User: Which surface does this nanobody cover on its target, an N-acetyltransferase from Bacillota?

Target: MNLKIKETDQNDLENIINLWANGKVMKFVGFPNGLYYTDKEIKNWYLRIKDNRPYTNHYSLFIDESYCGEAFYSINNAYKTAAMDIKILPMYHGRGIAYNSLIFAINKAFENGANKCWVDPNPSNKRAVNLYERIGFKKKNLPIWVKEYPDQVYYEIDKKDWNYLNERNNN

Starting nanobody: QVQLVESGGGLVQAGGSLRLSCAASGFTVEFFRMYWYRQAPGKEREWVAAISKYSGSTEYADSVKGRFTISRDNAKNTVYLQMNSLKPEDTAVYYCYVFYILEYWGQGTQVTVSA

Reply: It covers a largely hydrophobic patch around target F28 to Y37, W20 and W45, and reaches loops around D120 and Y149. Numbering is sequential along each chain, not an antibody scheme. The structures are computed, so every binding effect is a prediction rather than a measurement.

User: How would you characterise the impact of L102V on the bound state?

Reply: The bound state is predicted to be stabilised. In CDR3, L102 rests against target Y37 and E41, with a backbone hydrogen bond to Y37. The shorter valine only grazes target Y37 and R48, so the contacts do not explain the gain. This variant becomes the current lead.

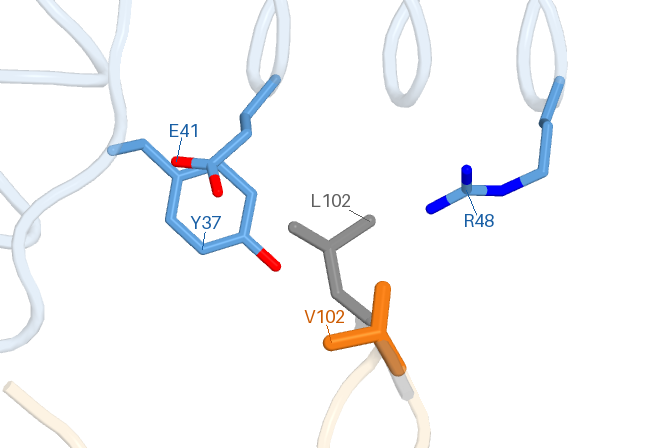
L102V beside target Y37, E41 and R48, with the old side chain gray, the new one orange and target residues blue. The close-ups each come from a single predicted structure, whose polar contacts are dashed; some don't hold up in repeat predictions, and the text doesn't count them.

User: Would I101F be a step backward?

Reply: Yes, predicted binding worsens greatly. I101 in CDR3 nestles against target W20 and Y37, whereas the phenylalanine variant cannot be placed reliably. A rigid ring may fit this aromatic site less well than a compact, branched side chain. I101 stays.

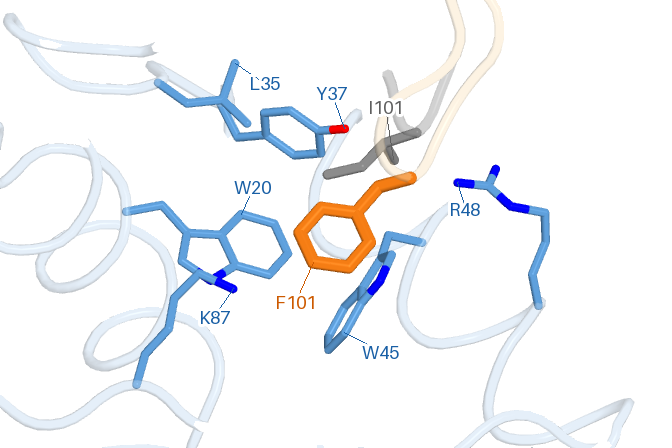
I101F among target W20, Y37, W45 and R48.

User: Does Y104N favour binding or disfavour it?

Reply: It disfavours modelled binding. This CDR3 tyrosine only brushes target L35 and Y37, and asparagine keeps no consistent contact. The ring may cover the interface edge or support its own loop, and it is retained.

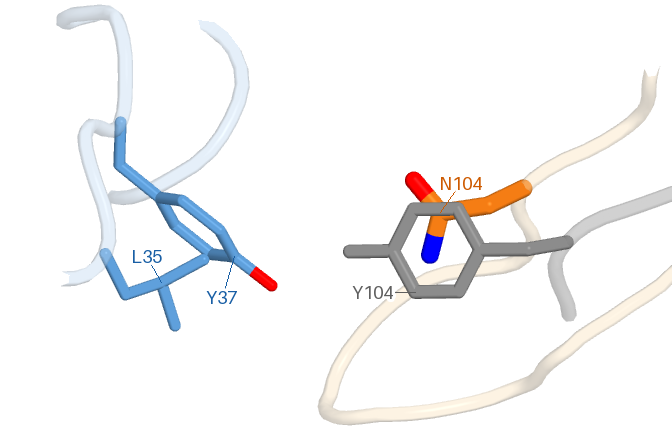
Y104N near target L35 and Y37.

User: Characterise the effect of F31R on binding.

Reply: Very unfavourable, by prediction. The binder's F31, in CDR1, lies across target F28, V29 and G30; arginine keeps only G30. New contacts from binder R33 to target Y149 and binder Y100 to target V29 apparently cannot replace that hydrophobic fit. The mutation is dropped.

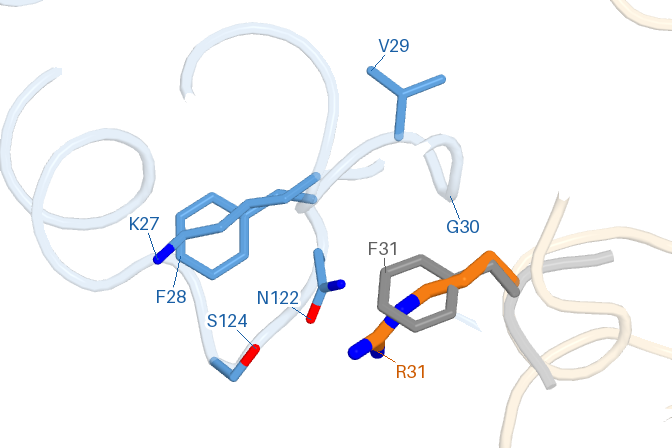
F31R beside target F28, V29 and G30.

User: Which direction does binding move with Y35K?

Reply: Upward, in the prediction. Y35 in CDR1 hardly reaches target E148, while lysine forms a salt bridge with it. Pairing opposite charges plausibly explains the gain, and Y35K joins L102V in the current lead.

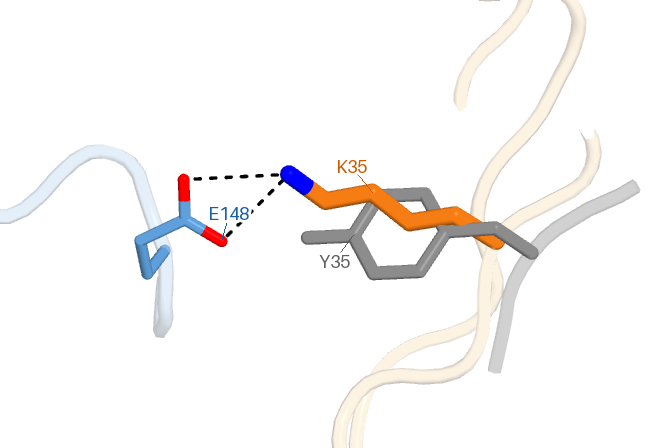
Y35K beside target E148.

User: Say what Y104P does to the interaction.

Reply: It is expected to loosen it severely. Tyrosine's light touch on target L35 and Y37 gives way to a complex with no dependable arrangement. Proline removes the aromatic ring, as asparagine does, and may also distort the CDR3 backbone. Y104 stays.

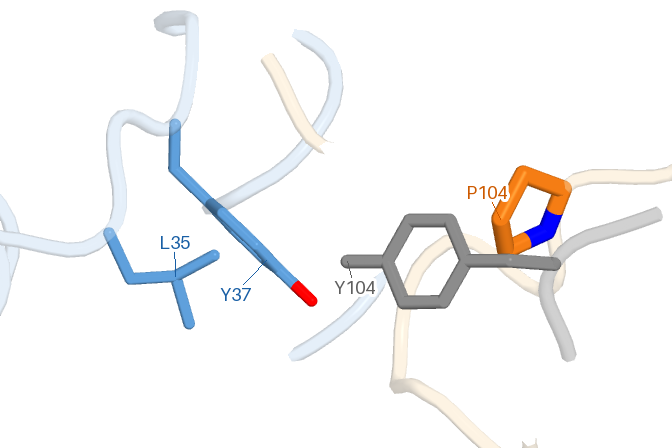
Y104P laid onto the earlier design's pose, near target L35 and Y37.

User: How do Y100W and I101F together affect the bound state?

Reply: The computed bound state is strongly destabilised. In CDR3, Y100 sits against target F31 and L35 and hydrogen-bonds to K87, while I101 meets target W20 and W45. The double mutant has no trustworthy placement and is discarded. I101F is harmful alone, so tryptophan's share is unclear.

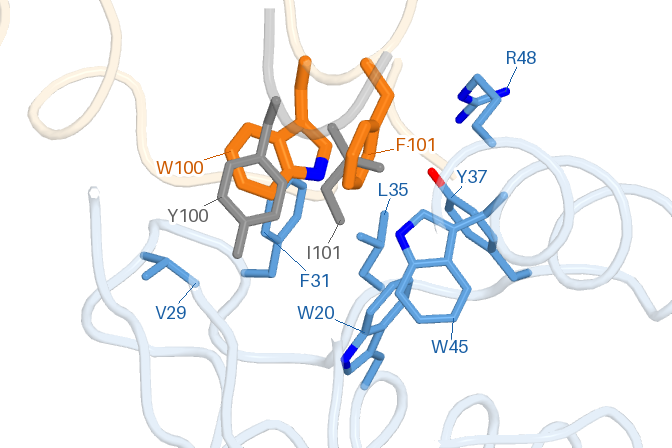
Y100W and I101F among target W20, F31, L35 and W45.

User: Would S57T set the binder back?

Reply: No, the prediction is more like standing still. Serine and threonine both carry a hydroxyl, and both hydrogen-bond from CDR2 to target D151. The salt bridge from binder K35 to target E148 disappears without evident cost, which cautions against crediting it too heavily. The current lead keeps S57.

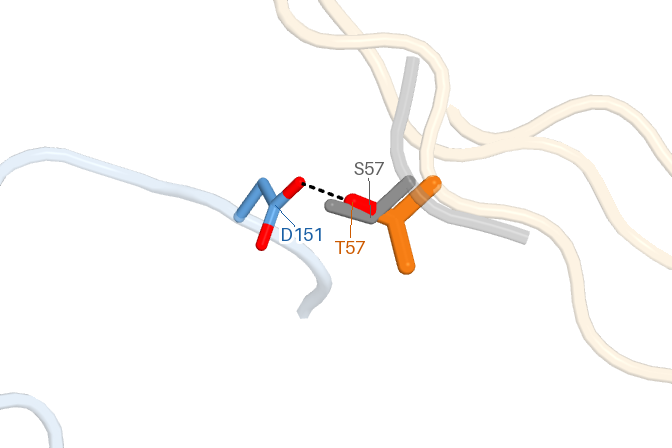
S57T beside target D151.

User: Is binding favoured or disfavoured by Y54K?

Reply: Disfavoured, according to the model. Y54 in CDR2 hydrogen-bonds to target N122, whereas lysine merely skims target D151. A nearby opposite charge seems a poor exchange for tyrosine's ring and hydrogen bond, so Y54 remains.

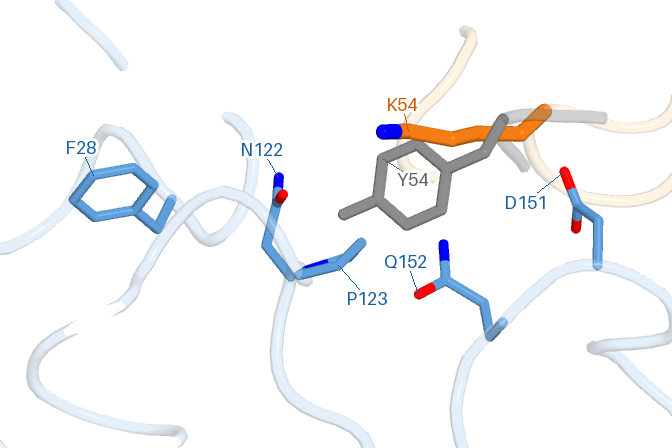
Y54K near target N122, P123 and D151.

User: What is the effect of E59N with I101F?

Reply: Unfavourable: predicted binding suffers badly. E59 in CDR2 has no stable contact, while asparagine meets target E148. Phenylalanine keeps isoleucine's contacts with target W20 and W45, adding Y37 and a backbone hydrogen bond to R48. Elsewhere, binder S52 gains target Y149 and binder R33 loses target E148. These contacts do not explain the drop, though the earlier step with I101F alone makes it the likelier cause. Neither mutation is kept.

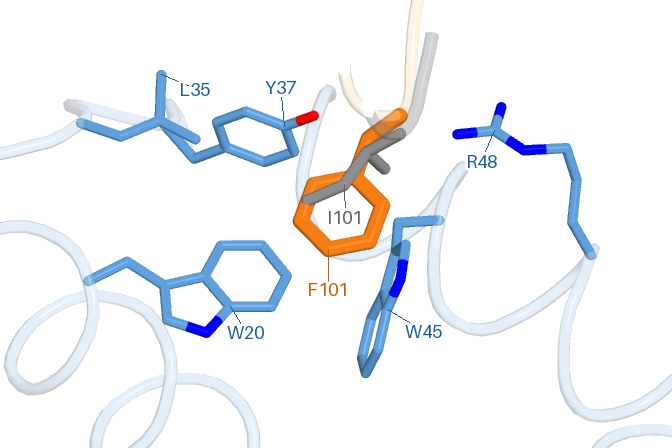
I101F beside target W20, Y37, W45 and R48.

User: Which way does binding move with S52W and S55N?

Reply: Downward, as modelled. Both CDR2 serines hydrogen-bond to target D151. Those bonds vanish as tryptophan leans on target P150 and asparagine scarcely reaches target Q152. Losing the polar contacts may be the cost, but the mutations cannot be judged separately. Both are set aside.

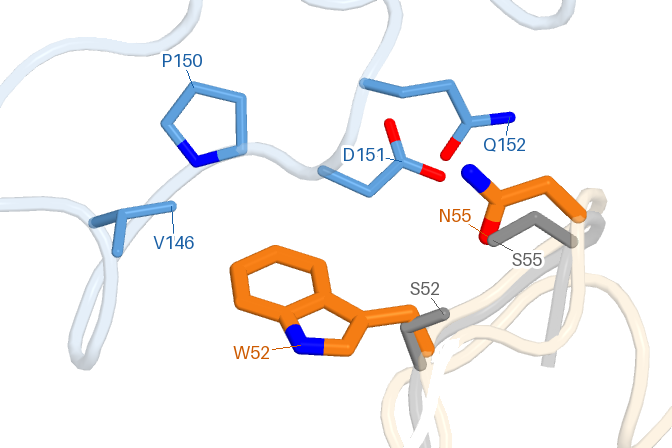
S52W and S55N near target P150, D151 and Q152.

User: What does Y100R do to the interaction?

Reply: It loosens the predicted interaction sharply, leaving no reliable bound geometry. Tyrosine offers a ring to target F31 and L35 and a hydrogen bond to K87. Arginine probably fits that hydrophobic surface poorly and brings positive charge near the lysine. Y100 stays.

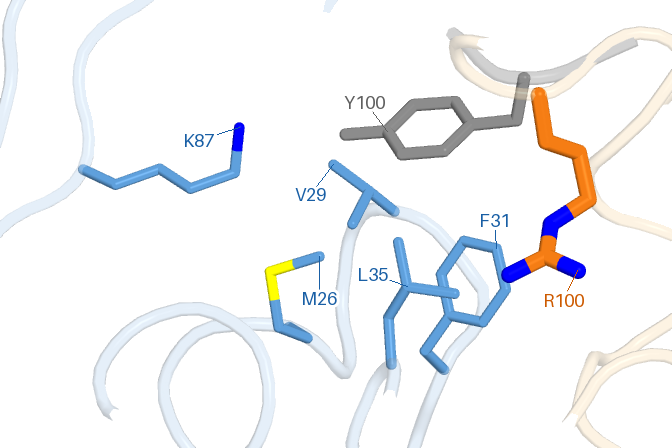
Y100R laid onto the earlier design's pose, near target F31, L35 and K87.

User: What impact does F31I have on the bound state?

Reply: The modelled bound state is greatly destabilised. Isoleucine holds target V29 and G30 but loses F28, while binder F32 picks up target V29. Arginine also loses F28, suggesting that this position needs phenylalanine's broad ring and that hydrophobicity alone is insufficient. The current lead is unchanged.

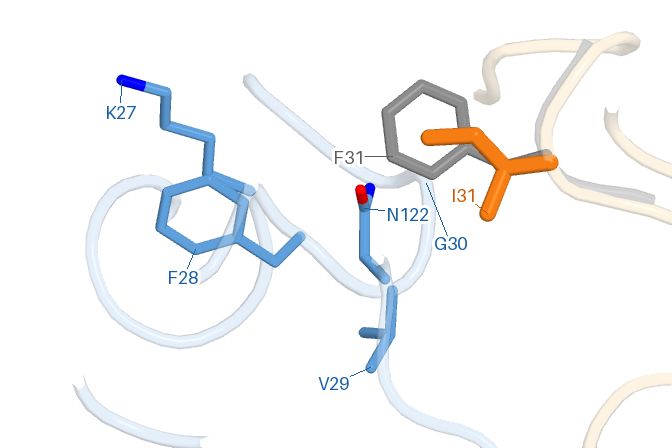
F31I beside target F28, V29 and G30.

User: Would T28I with Y100W be a step backward?

Reply: Yes, a large one in predicted binding. T28 in CDR1 shares a backbone-to-backbone hydrogen bond with target G30, and Y100 engages target F31, L35 and K87. With both replaced, no convincing complex emerges, and the pair is dropped. Tryptophan's bulk and missing hydroxyl are suspects, but neither mutation is isolated.

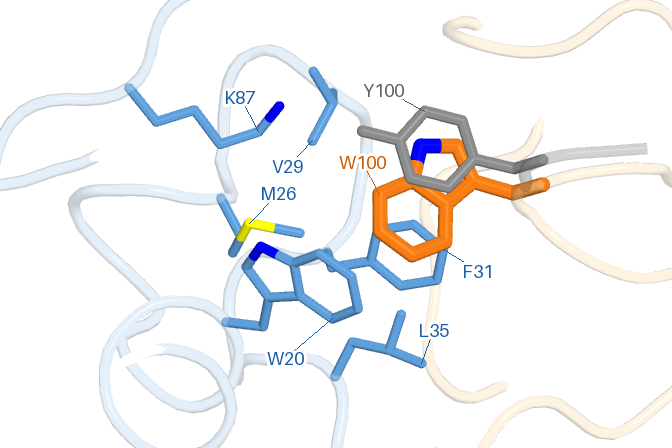
Y100W among target F31, L35 and K87.

User: Does Y100E help binding or hinder it?

Reply: It is predicted to hinder it severely, and the binder's placement becomes uncertain. Glutamate could in principle pair with target K87, but it has no ring for target F31 and L35. With either charge faring badly, aromatic packing looks important here. Y100 is retained.

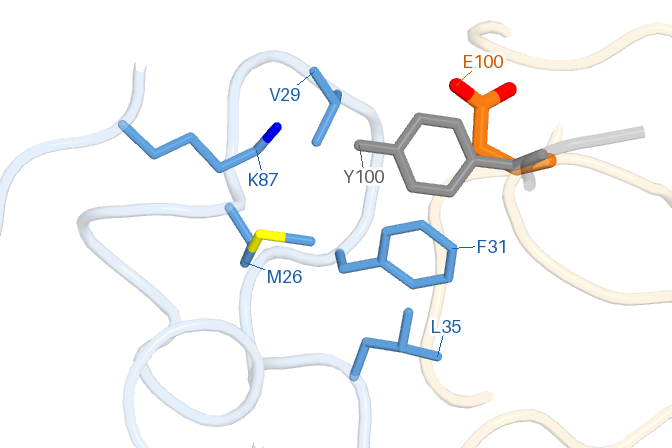
Y100E near target F31, L35 and K87.

User: Characterise the effect of S57L.

Reply: Neutral: computed binding is essentially unaltered. Leucine trades serine's hydrogen bond with target D151 for packing against P150 and D151. Together with the threonine result, this suggests a tolerant position. S57 stays.

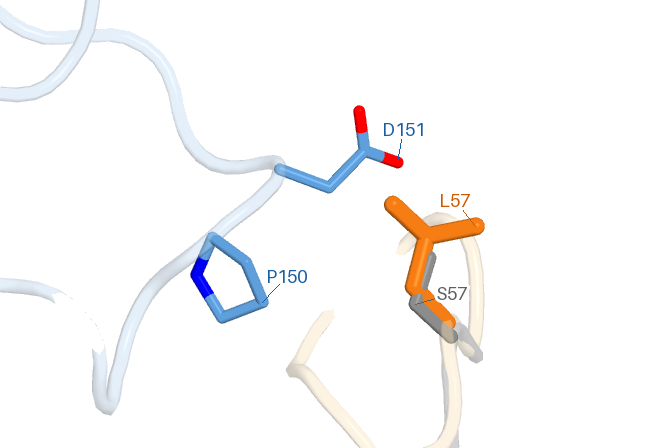
S57L beside target P150 and D151.

User: Where does binding go with R33H and S55Y?

Reply: Far upward, in the prediction. In CDR1, R33 touches target E148 and hydrogen-bonds to its backbone; histidine instead lies against target Y149 and Q152, hydrogen-bonding to Q152. In CDR2, tyrosine gives up serine's bond to target D151 for one to K139 and rests on Q152 and V153.

Nearby, binder A50 gains target P150, binder S52 bonds to the backbone of target D151, and binder K53 presses against target D120, although binder Y54 loses its bond to target N122. The rings may fit these loops more closely by combining packing with hydrogen bonding, but neither can take the credit alone. Both enter the current lead.

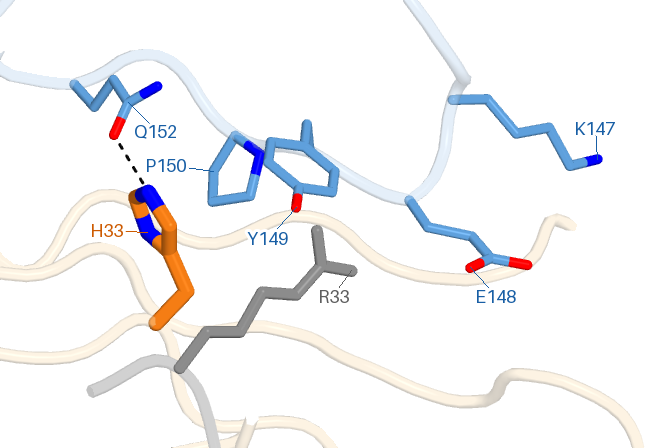
R33H beside target E148, Y149 and Q152.

User: Which design is best overall, and what does this target want?

Reply: The best carries R33H, Y35K, S55Y and L102V. It has a confidently modelled interface and is predicted to bind far better than the start.

Final nanobody: QVQLVESGGGLVQAGGSLRLSCAASGFTVEFFHMKWYRQAPGKEREWVAAISKYYGSTEYADSVKGRFTISRDNAKNTVYLQMNSLKPEDTAVYYCYVFYIVEYWGQGTQVTVSA

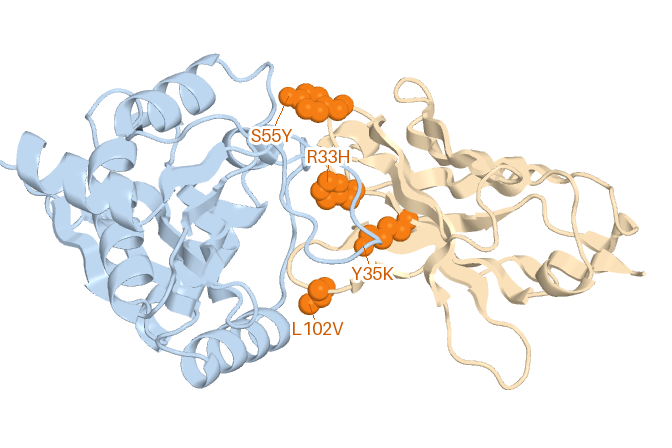
The whole final complex, with the target pale blue, the binder pale orange and side chains that differ from the start as orange spheres.

The predictions favour a closely fitted hydrophobic core: phenylalanine at binder position 31 across target F28 to G30, tyrosine at 100 against target F31, L35 and K87, and compact isoleucine at 101 beside target W20. Toward the target's loops, they favour lysine at binder position 35 near target E148, tyrosine at 54 by target N122, and histidine at 33 together with tyrosine at 55 around target Q152.

At the binder's margins, they prefer valine to leucine at 102 and retain tyrosine at 104, while 57 accepts serine, threonine or leucine. They argue against charge at 100, losing the ring at 31, 54 or 104, and phenylalanine at 101.